Researcher: The target is a thioredoxin family protein from Microbacteriaceae, and the binder is an 85-residue minibinder.

Target: MTERIAPGDLDADAWGTRATLVQFSTEVCSRCPGTRRLLHRVADTRDGVTVLDVDVTHRPDLARRFTLRASPTVLVLDADGTPRSRFDGPPQPADVERELSLLDA

Starting binder: MKKSLEELEREMNILFRMARRLYELLEKSGESVPFSEILKELERESSPEELRVFYNEFSPEGMERLYERDRESLIRLMKFWGEKQ

Co-folded model of the target and the binder:
Amino acid sequence: MTERIAPGDLDADAWGTRATLVQFSTEVCSRCPGTRRLLHRVADTRDGVTVLDVDVTHRPDLARRFTLRASPTVLVLDADGTPRSRFDGPPQPADVERELSLLDA
Amino acid sequence: MKKSLEELEREMNILFRMARRLYELLEKSGESVPFSEILKELERESSPEELRVFYNEFSPEGMERLYERDRESLIRLMKFWGEKQ
Repeated sequence: MTERIAPGDLDADAWGTRATLVQFSTEVCSRCPGTRRLLHRVADTRDGVTVLDVDVTHRPDLARRFTLRASPTVLVLDADGTPRSRFDGPPQPADVERELSLLDA
Repeated sequence: MKKSLEELEREMNILFRMARRLYELLEKSGESVPFSEILKELERESSPEELRVFYNEFSPEGMERLYERDRESLIRLMKFWGEKQ
């Protein structure tokens, strides 16, 4: 999970200039709506951080590529699209904020 | 709130088993069978802890909506989650 991801791989135009919070979700995911709100709250307080929700209900290729074992799965990507951290299941806000702060260093 | 590695592994095994079982129930049921009846069968076979873990991952309402709109996609999704990773 250290390989750089191109924005087009996830149907995005661009990554956030400082980071992108990617949520892999499905239409049947119980905890994804709450996690999406949490990720937006964290991102909204920081310049250059965006949130991308990737619905994999019909994308088994992505589910296999990212070895999705739980939903949500959340990745923190740096500006280049390289995963710096991964959460299997809903992250805590403090953990997301900590990972974002590490990128600012 | 962090769970132990053993607790996480146990819950993942519950998820795999229940997704596989729901896949099997979906496969043998006809397209006209209401999802609620299929889910009742799963619930009859399951403990309260198993249902809590399963429904914490998979929304019964979300599954029902997907079943009604695109039954095959729900089947494929349960097959995927029911396979060991």

Where does it sit?

Modeller: Mainly on target loops, around T26 to S30 and L68 to S71. Binder F58, M63, L66 and L77 gather around target V28, while binder E57 and S59 supply hydrogen bonds. All structures and outcomes here are computed predictions, with no binding measurements behind them. Each round mutates the best design so far, and only improvements carry forward.

Researcher: Is S59L predicted to improve binding, or is it a liability?

Modeller: A large liability. This binder loop residue keeps its backbone hydrogen bonds to target V28 and S30, and still rests against S30. The contacts don't explain the drop, though a small polar side chain may suit this close backbone pairing.

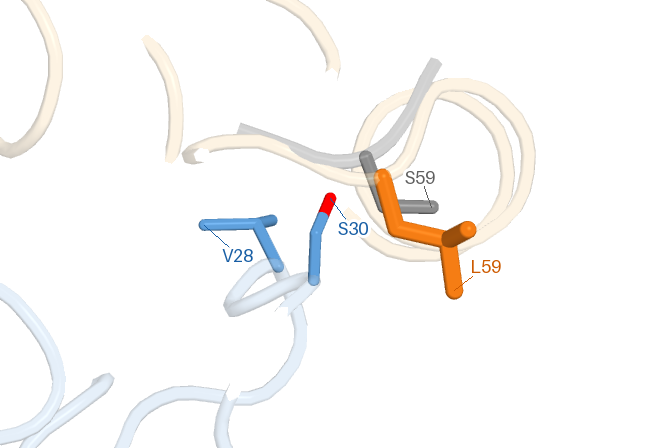
Close-up of S59L with target V28 and S30, showing the old side chain in gray, the new in orange and target residues in blue. Each close-up shows one of several predicted models, with close polar atoms joined by dashes; some don't hold up in repeat predictions, and the text doesn't count them.

Researcher: Are S59K, R69A and Q85R together likely to strengthen binding?

Modeller: No, they probably weaken it. Binder K59 keeps serine's contacts, and terminal R85 leans more fully on target R69. In helix 4, binder A69 loses arginine's salt bridge to target E27. No single mutation can be blamed, though replacing S59 again accompanies a decline.

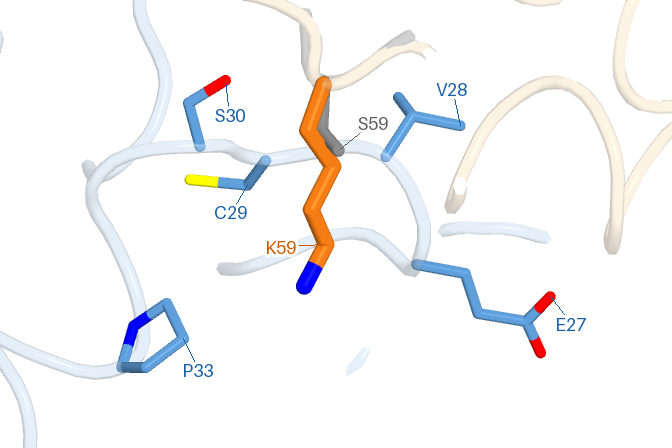
S59K with target E27, V28, C29 and S30.

Researcher: Suppose F58M, L66F and F80L were present. Would this become a poorer binder?

Modeller: Yes, a far poorer one in the prediction. Binder F58 and L66 originally cover target V28, with L66 also reaching target T57 and binder F80 meeting target A63. The variant cannot be placed reliably, so its new contacts are unknown.

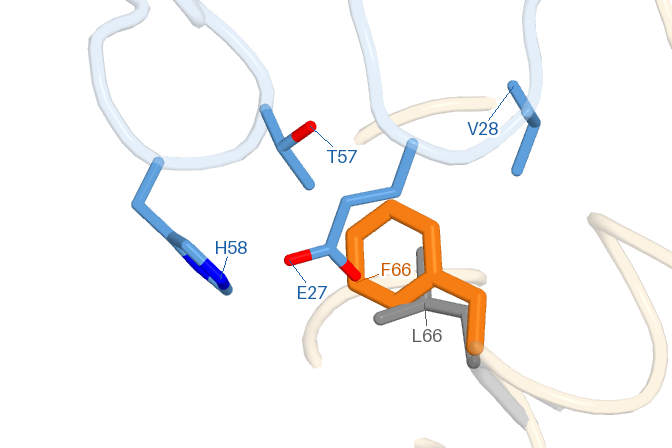
L66F laid onto the earlier pose, with target E27, V28, T57 and H58.

Researcher: Is G62A a gain-of-affinity mutation?

Modeller: No, predicted affinity is about unchanged. In helix 4, glycine only grazes target E27 and V28. Alanine settles against V28, but binder L66 loses target T57, perhaps offsetting the gain.

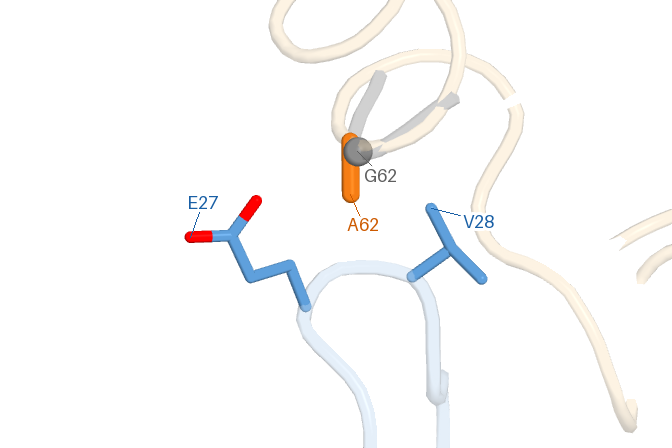
G62A with target E27 and V28.

Researcher: Is modelled binding worse or better with L66W?

Modeller: Much worse. Leucine in helix 4 fits against target V28 and T57, whereas tryptophan leaves no dependable pose. I infer that its large ring suits this spot poorly.

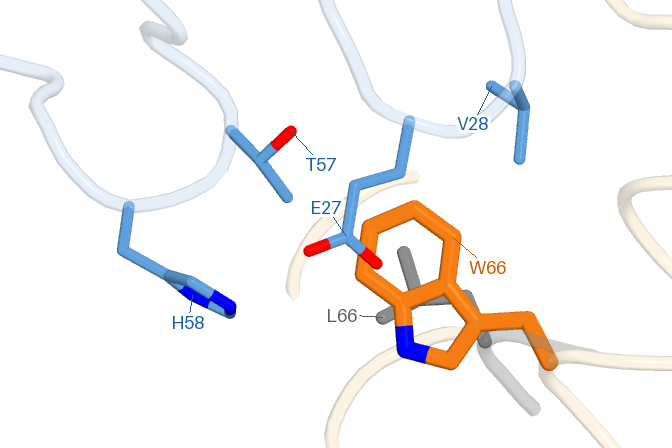
L66W with target E27, V28, T57 and H58.

Researcher: Should we expect E57F to help binding or hinder it?

Modeller: To hinder it. In helix 3, glutamate forms a salt bridge with target R31, hydrogen bonds to target S71 and a backbone bond to target S30. Phenylalanine loses these, and the binder adopts another pose, with the ring against target T26 and L68 through S71.

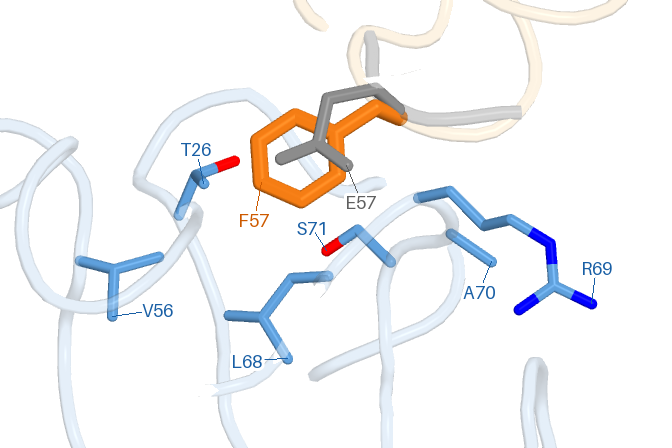
E57F with target T26 and L68 to S71, the old binder laid onto the new pose.

Researcher: Is E57M likely to strengthen binding?

Modeller: No, it's probably neutral. The polar bonds again vanish and the pose changes, with methionine lying along target L68 through S71. Its flexible chain may compensate better than a rigid ring does.

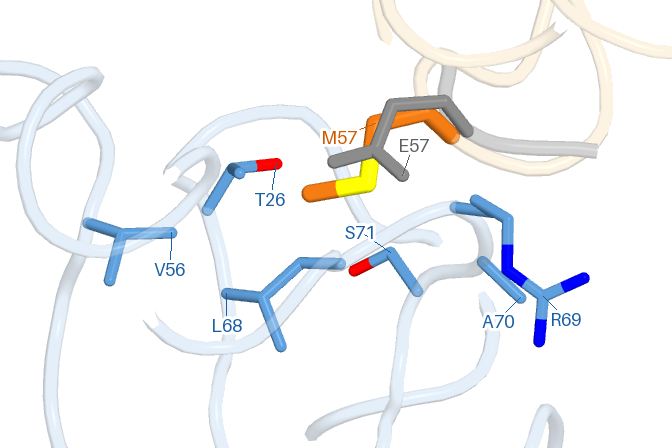
E57M with target T26 and L68 to S71, the old binder laid onto the new pose.

Researcher: With K84L, would the model give us a poorer binder?

Modeller: No, a better one, and it becomes the best design so far. Near the binder's C-terminus, lysine has no lasting contact, while leucine nestles against target R69. Binder F16 also reaches that arginine, although binder W81 loses target L68, R69 and A70. Leucine plausibly suits arginine's hydrocarbon stem and removes a nearby positive charge.

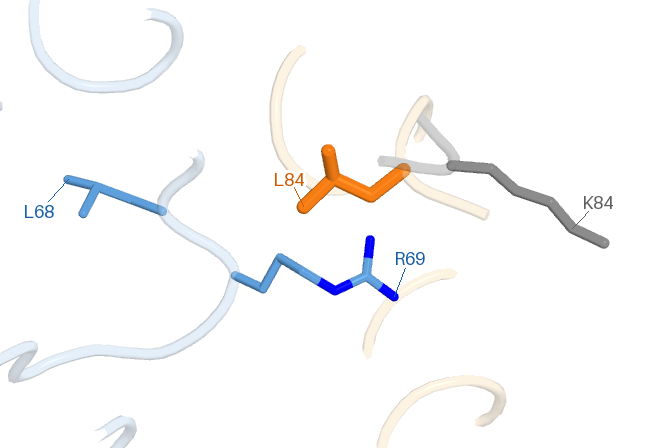
K84L with target L68 and R69.

Researcher: Do E27K, K40E and E57F together raise affinity?

Modeller: No, predicted affinity falls sharply. Binder positions 27 and 40, in helices 1 and 2, make no sustained target contact with either charge. Binder F57 again trades polar bonds for packing on target T26 and L68 through A70, in an altered pose. That echoes E57F alone, but the charge reversals may contribute.

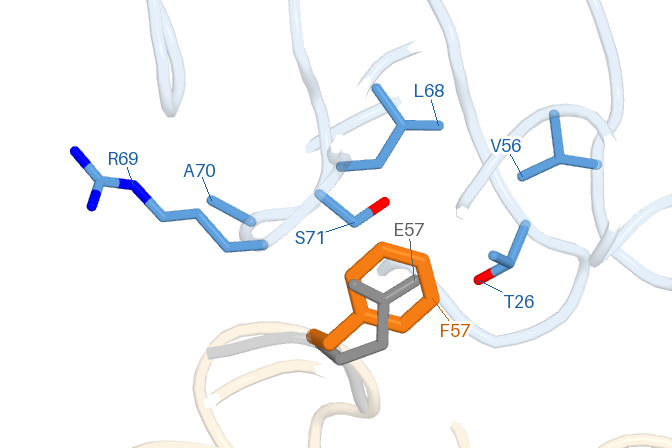
E57F with target T26 and L68 to S71, the old binder laid onto the new pose.

Researcher: Is computed binding worse or better with L15I?

Modeller: Better, so it carries forward. In helix 1, leucine just brushes target R69, and isoleucine has no regular target contact. Binder L77 gains target T57, while binder E57 loses packing against target A70 and S71. The benefit may be indirect, through how the helices settle.

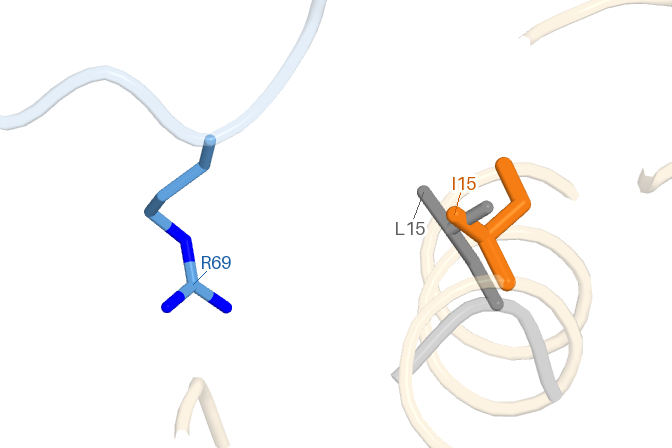
L15I with target R69.

Researcher: Does L66I improve modelled binding, or is it a liability?

Modeller: It's a severe liability. Leucine's fit against target V28 and T57 gives way to an uncertain pose. Isoleucine is the same size but branches nearer the backbone, so, taken with tryptophan, this suggests the position needs leucine's particular shape.

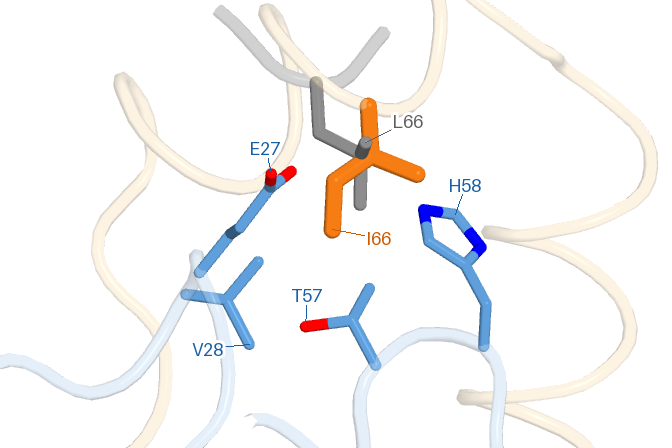
L66I with target E27, V28, T57 and H58.

Researcher: Are L8R, F16Y and N56D likely to strengthen binding?

Modeller: Yes, likely, and all three are kept. In helix 1, binder R8 hydrogen-bonds to the backbone of target D88, where leucine had no stable contact. Binder Y16 replaces packing on target R69 with a hydrogen bond to its backbone, and binder M12 shifts from that arginine to target A70. In helix 3, binder D56 makes a backbone hydrogen bond to target R31, which asparagine was by now only skimming. Exposed backbone offers natural partners for polar groups, but the credit can't be divided.

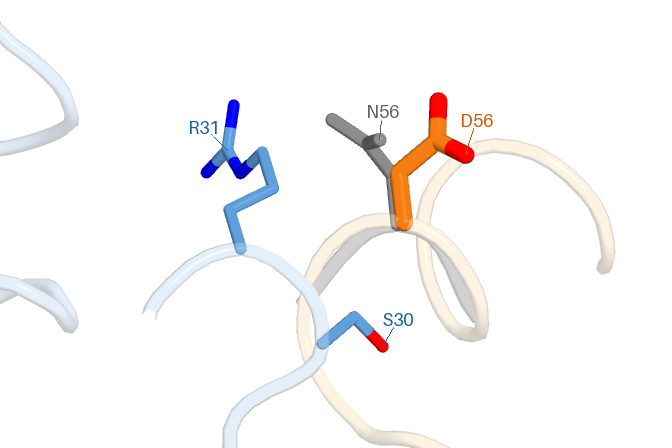
N56D with target S30 and R31.

Researcher: Suppose we add R69H. Is a poorer binder expected?

Modeller: No, one about as good. The binder's salt bridge to target E27 becomes a hydrogen bond from histidine, suggesting that a full positive charge is unnecessary.

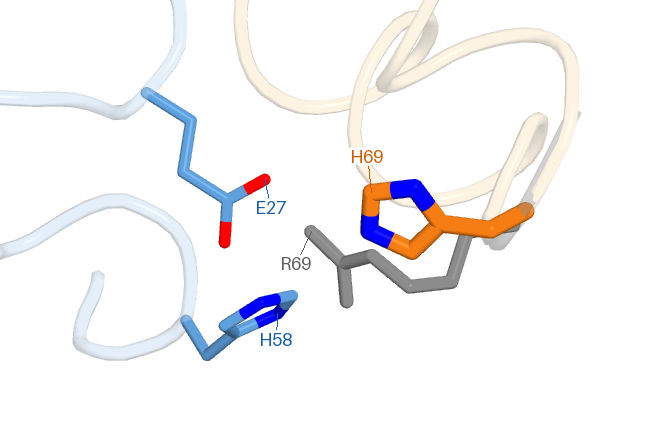
R69H with target E27 and H58.

Researcher: Is R69G a gain-of-affinity mutation?

Modeller: No, computed affinity is about the same. Glycine gives up the link to target E27 altogether, while binder D70 picks up target H58. The salt bridge seems dispensable, which makes R69A a less likely culprit in its earlier round.

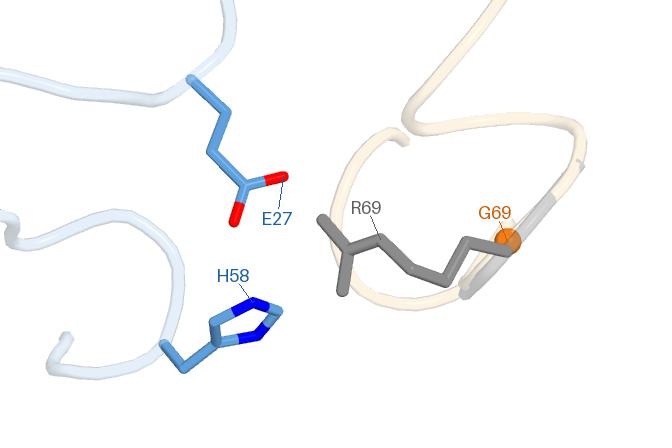
R69G with target E27 and H58.

Researcher: Is binding worse or better with F58Y, G62A and M63V?

Modeller: Far worse, by prediction. All three new side chains touch target V28, and binder Y58 adds a backbone hydrogen bond to target S30. But binder L77 loses target V28 and T57, binder E57 loses a hydrogen bond to target S71, and binder K3 approaches the like-charged target R31. G62A alone was neutral, so suspicion falls on the other two, or the combination.

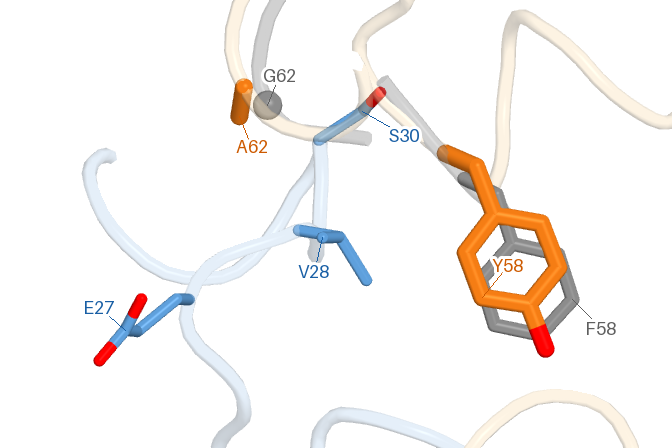
F58Y and G62A with target E27, V28 and S30.

Researcher: Do V53A, F80W and L84Q improve predicted binding, or are they a liability?

Modeller: Neither; together they're neutral. Binder position 53, in helix 3, stays out of contact. In helix 5, tryptophan keeps phenylalanine's packing on target A63, R64 and L68, adding a hydrogen bond to L68's backbone. Binder Q84 still lies against target R69, but binder E57 loses a hydrogen bond to target S71. Gains and losses may cancel.

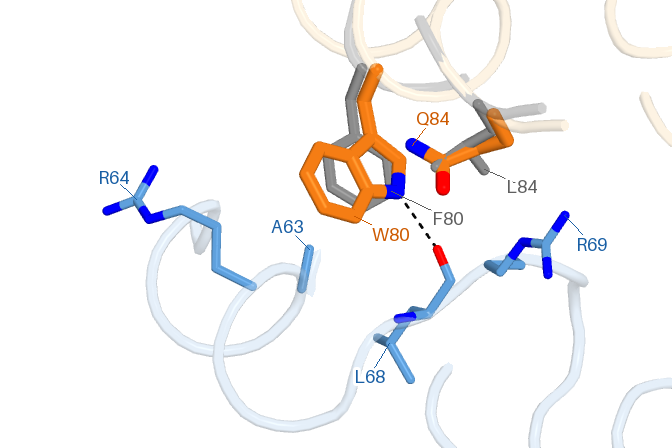
F80W and L84Q with target A63, R64, L68 and R69.

Researcher: Are F58V, L66M and F80L likely to strengthen binding?

Modeller: No, they probably weaken it greatly. Binder V58 keeps target V28 and gains a backbone hydrogen bond to target S30, but binder M66 holds only target T57. Binder L80 scarcely reaches target A63, abandoning R64 and L68. Binder E57, S73 and L77 also lose contacts to target S71, H58 and T57, respectively. The hydrophobic face seems to loosen, with no one mutation isolated.

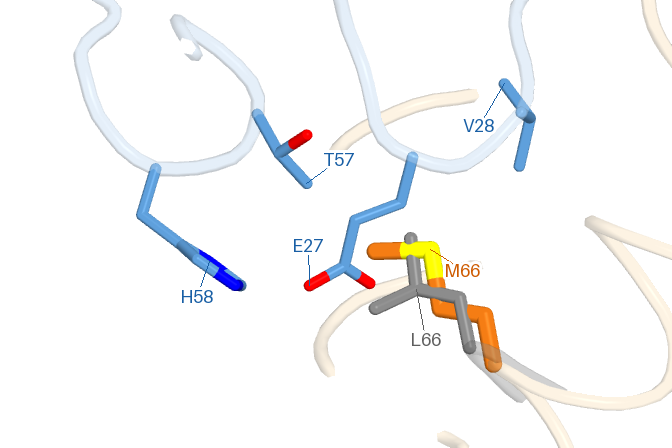
L66M with target E27, V28, T57 and H58.

Researcher: Would E31D make this a poorer binder?

Modeller: No, it's predicted to be about as good. This binder loop position makes no persistent target contact with either residue, and the charge is preserved.

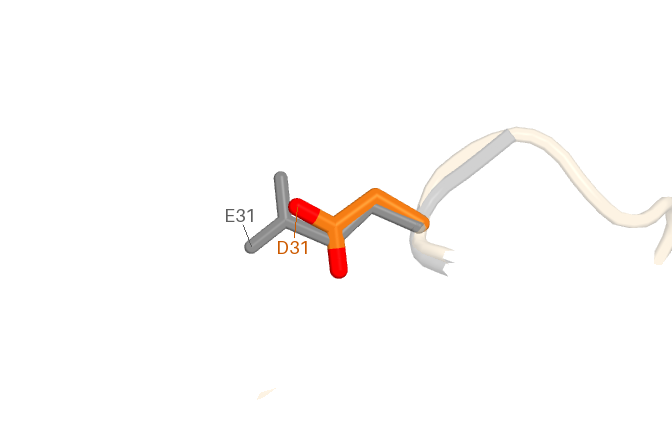
E31D, with no target residue close enough to draw.

Researcher: Does L74I raise affinity?

Modeller: No, modelled affinity is essentially unchanged. Both side chains in helix 5 only graze target V28, and binder L77 loses target T26 at little apparent cost. This peripheral position seems to tolerate different branching.

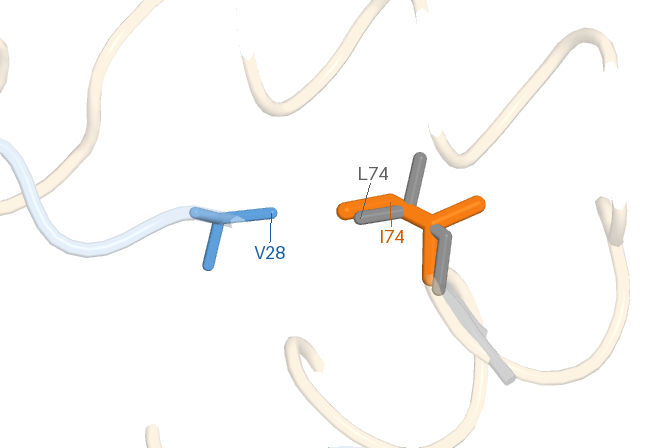
L74I with target V28.

Researcher: Which design is best overall?

Modeller: The one carrying L8R, L15I, F16Y, N56D and K84L. It is predicted to bind far better than the start, with a confidently modelled interface.

Final binder: MKKSLEEREREMNIIYRMARRLYELLEKSGESVPFSEILKELERESSPEELRVFYDEFSPEGMERLYERDRESLIRLMKFWGELQ

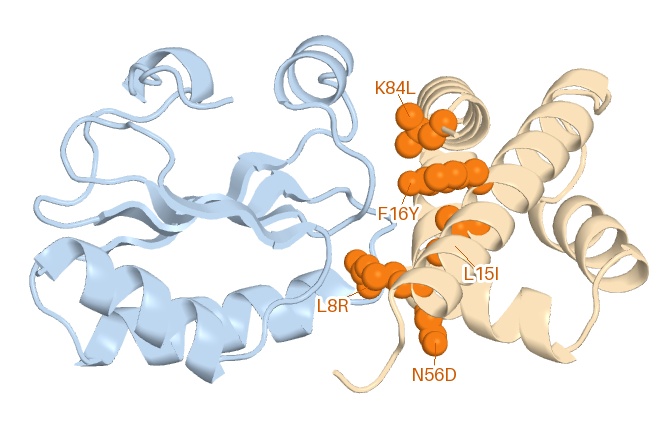
The final complex, with the target pale blue, the binder pale orange and side chains that differ from the start as orange spheres.

Researcher: What does this target want from a binder?

Modeller: The predictions favor a closely fitted hydrophobic cluster around target V28, made of binder F58, M63, L66 and L77, with leucine specifically at 66. Beside it, they favor a small serine at binder 59, pairing with the target backbone, and glutamate at 57, bonding to target R31 and S71, though methionine does about as well in another pose.

Further out, they favor a large aromatic at binder 80 against target A63, R64 and L68, and an uncharged side chain such as leucine at 84 against target R69. Binder R8, Y16 and D56 help as a set, adding hydrogen bonds, and I15 seems to help indirectly. Binder R69's salt bridge looks optional. The predictions argue against bulk at binder 59, phenylalanine at 57, and reshaping the cluster around target V28.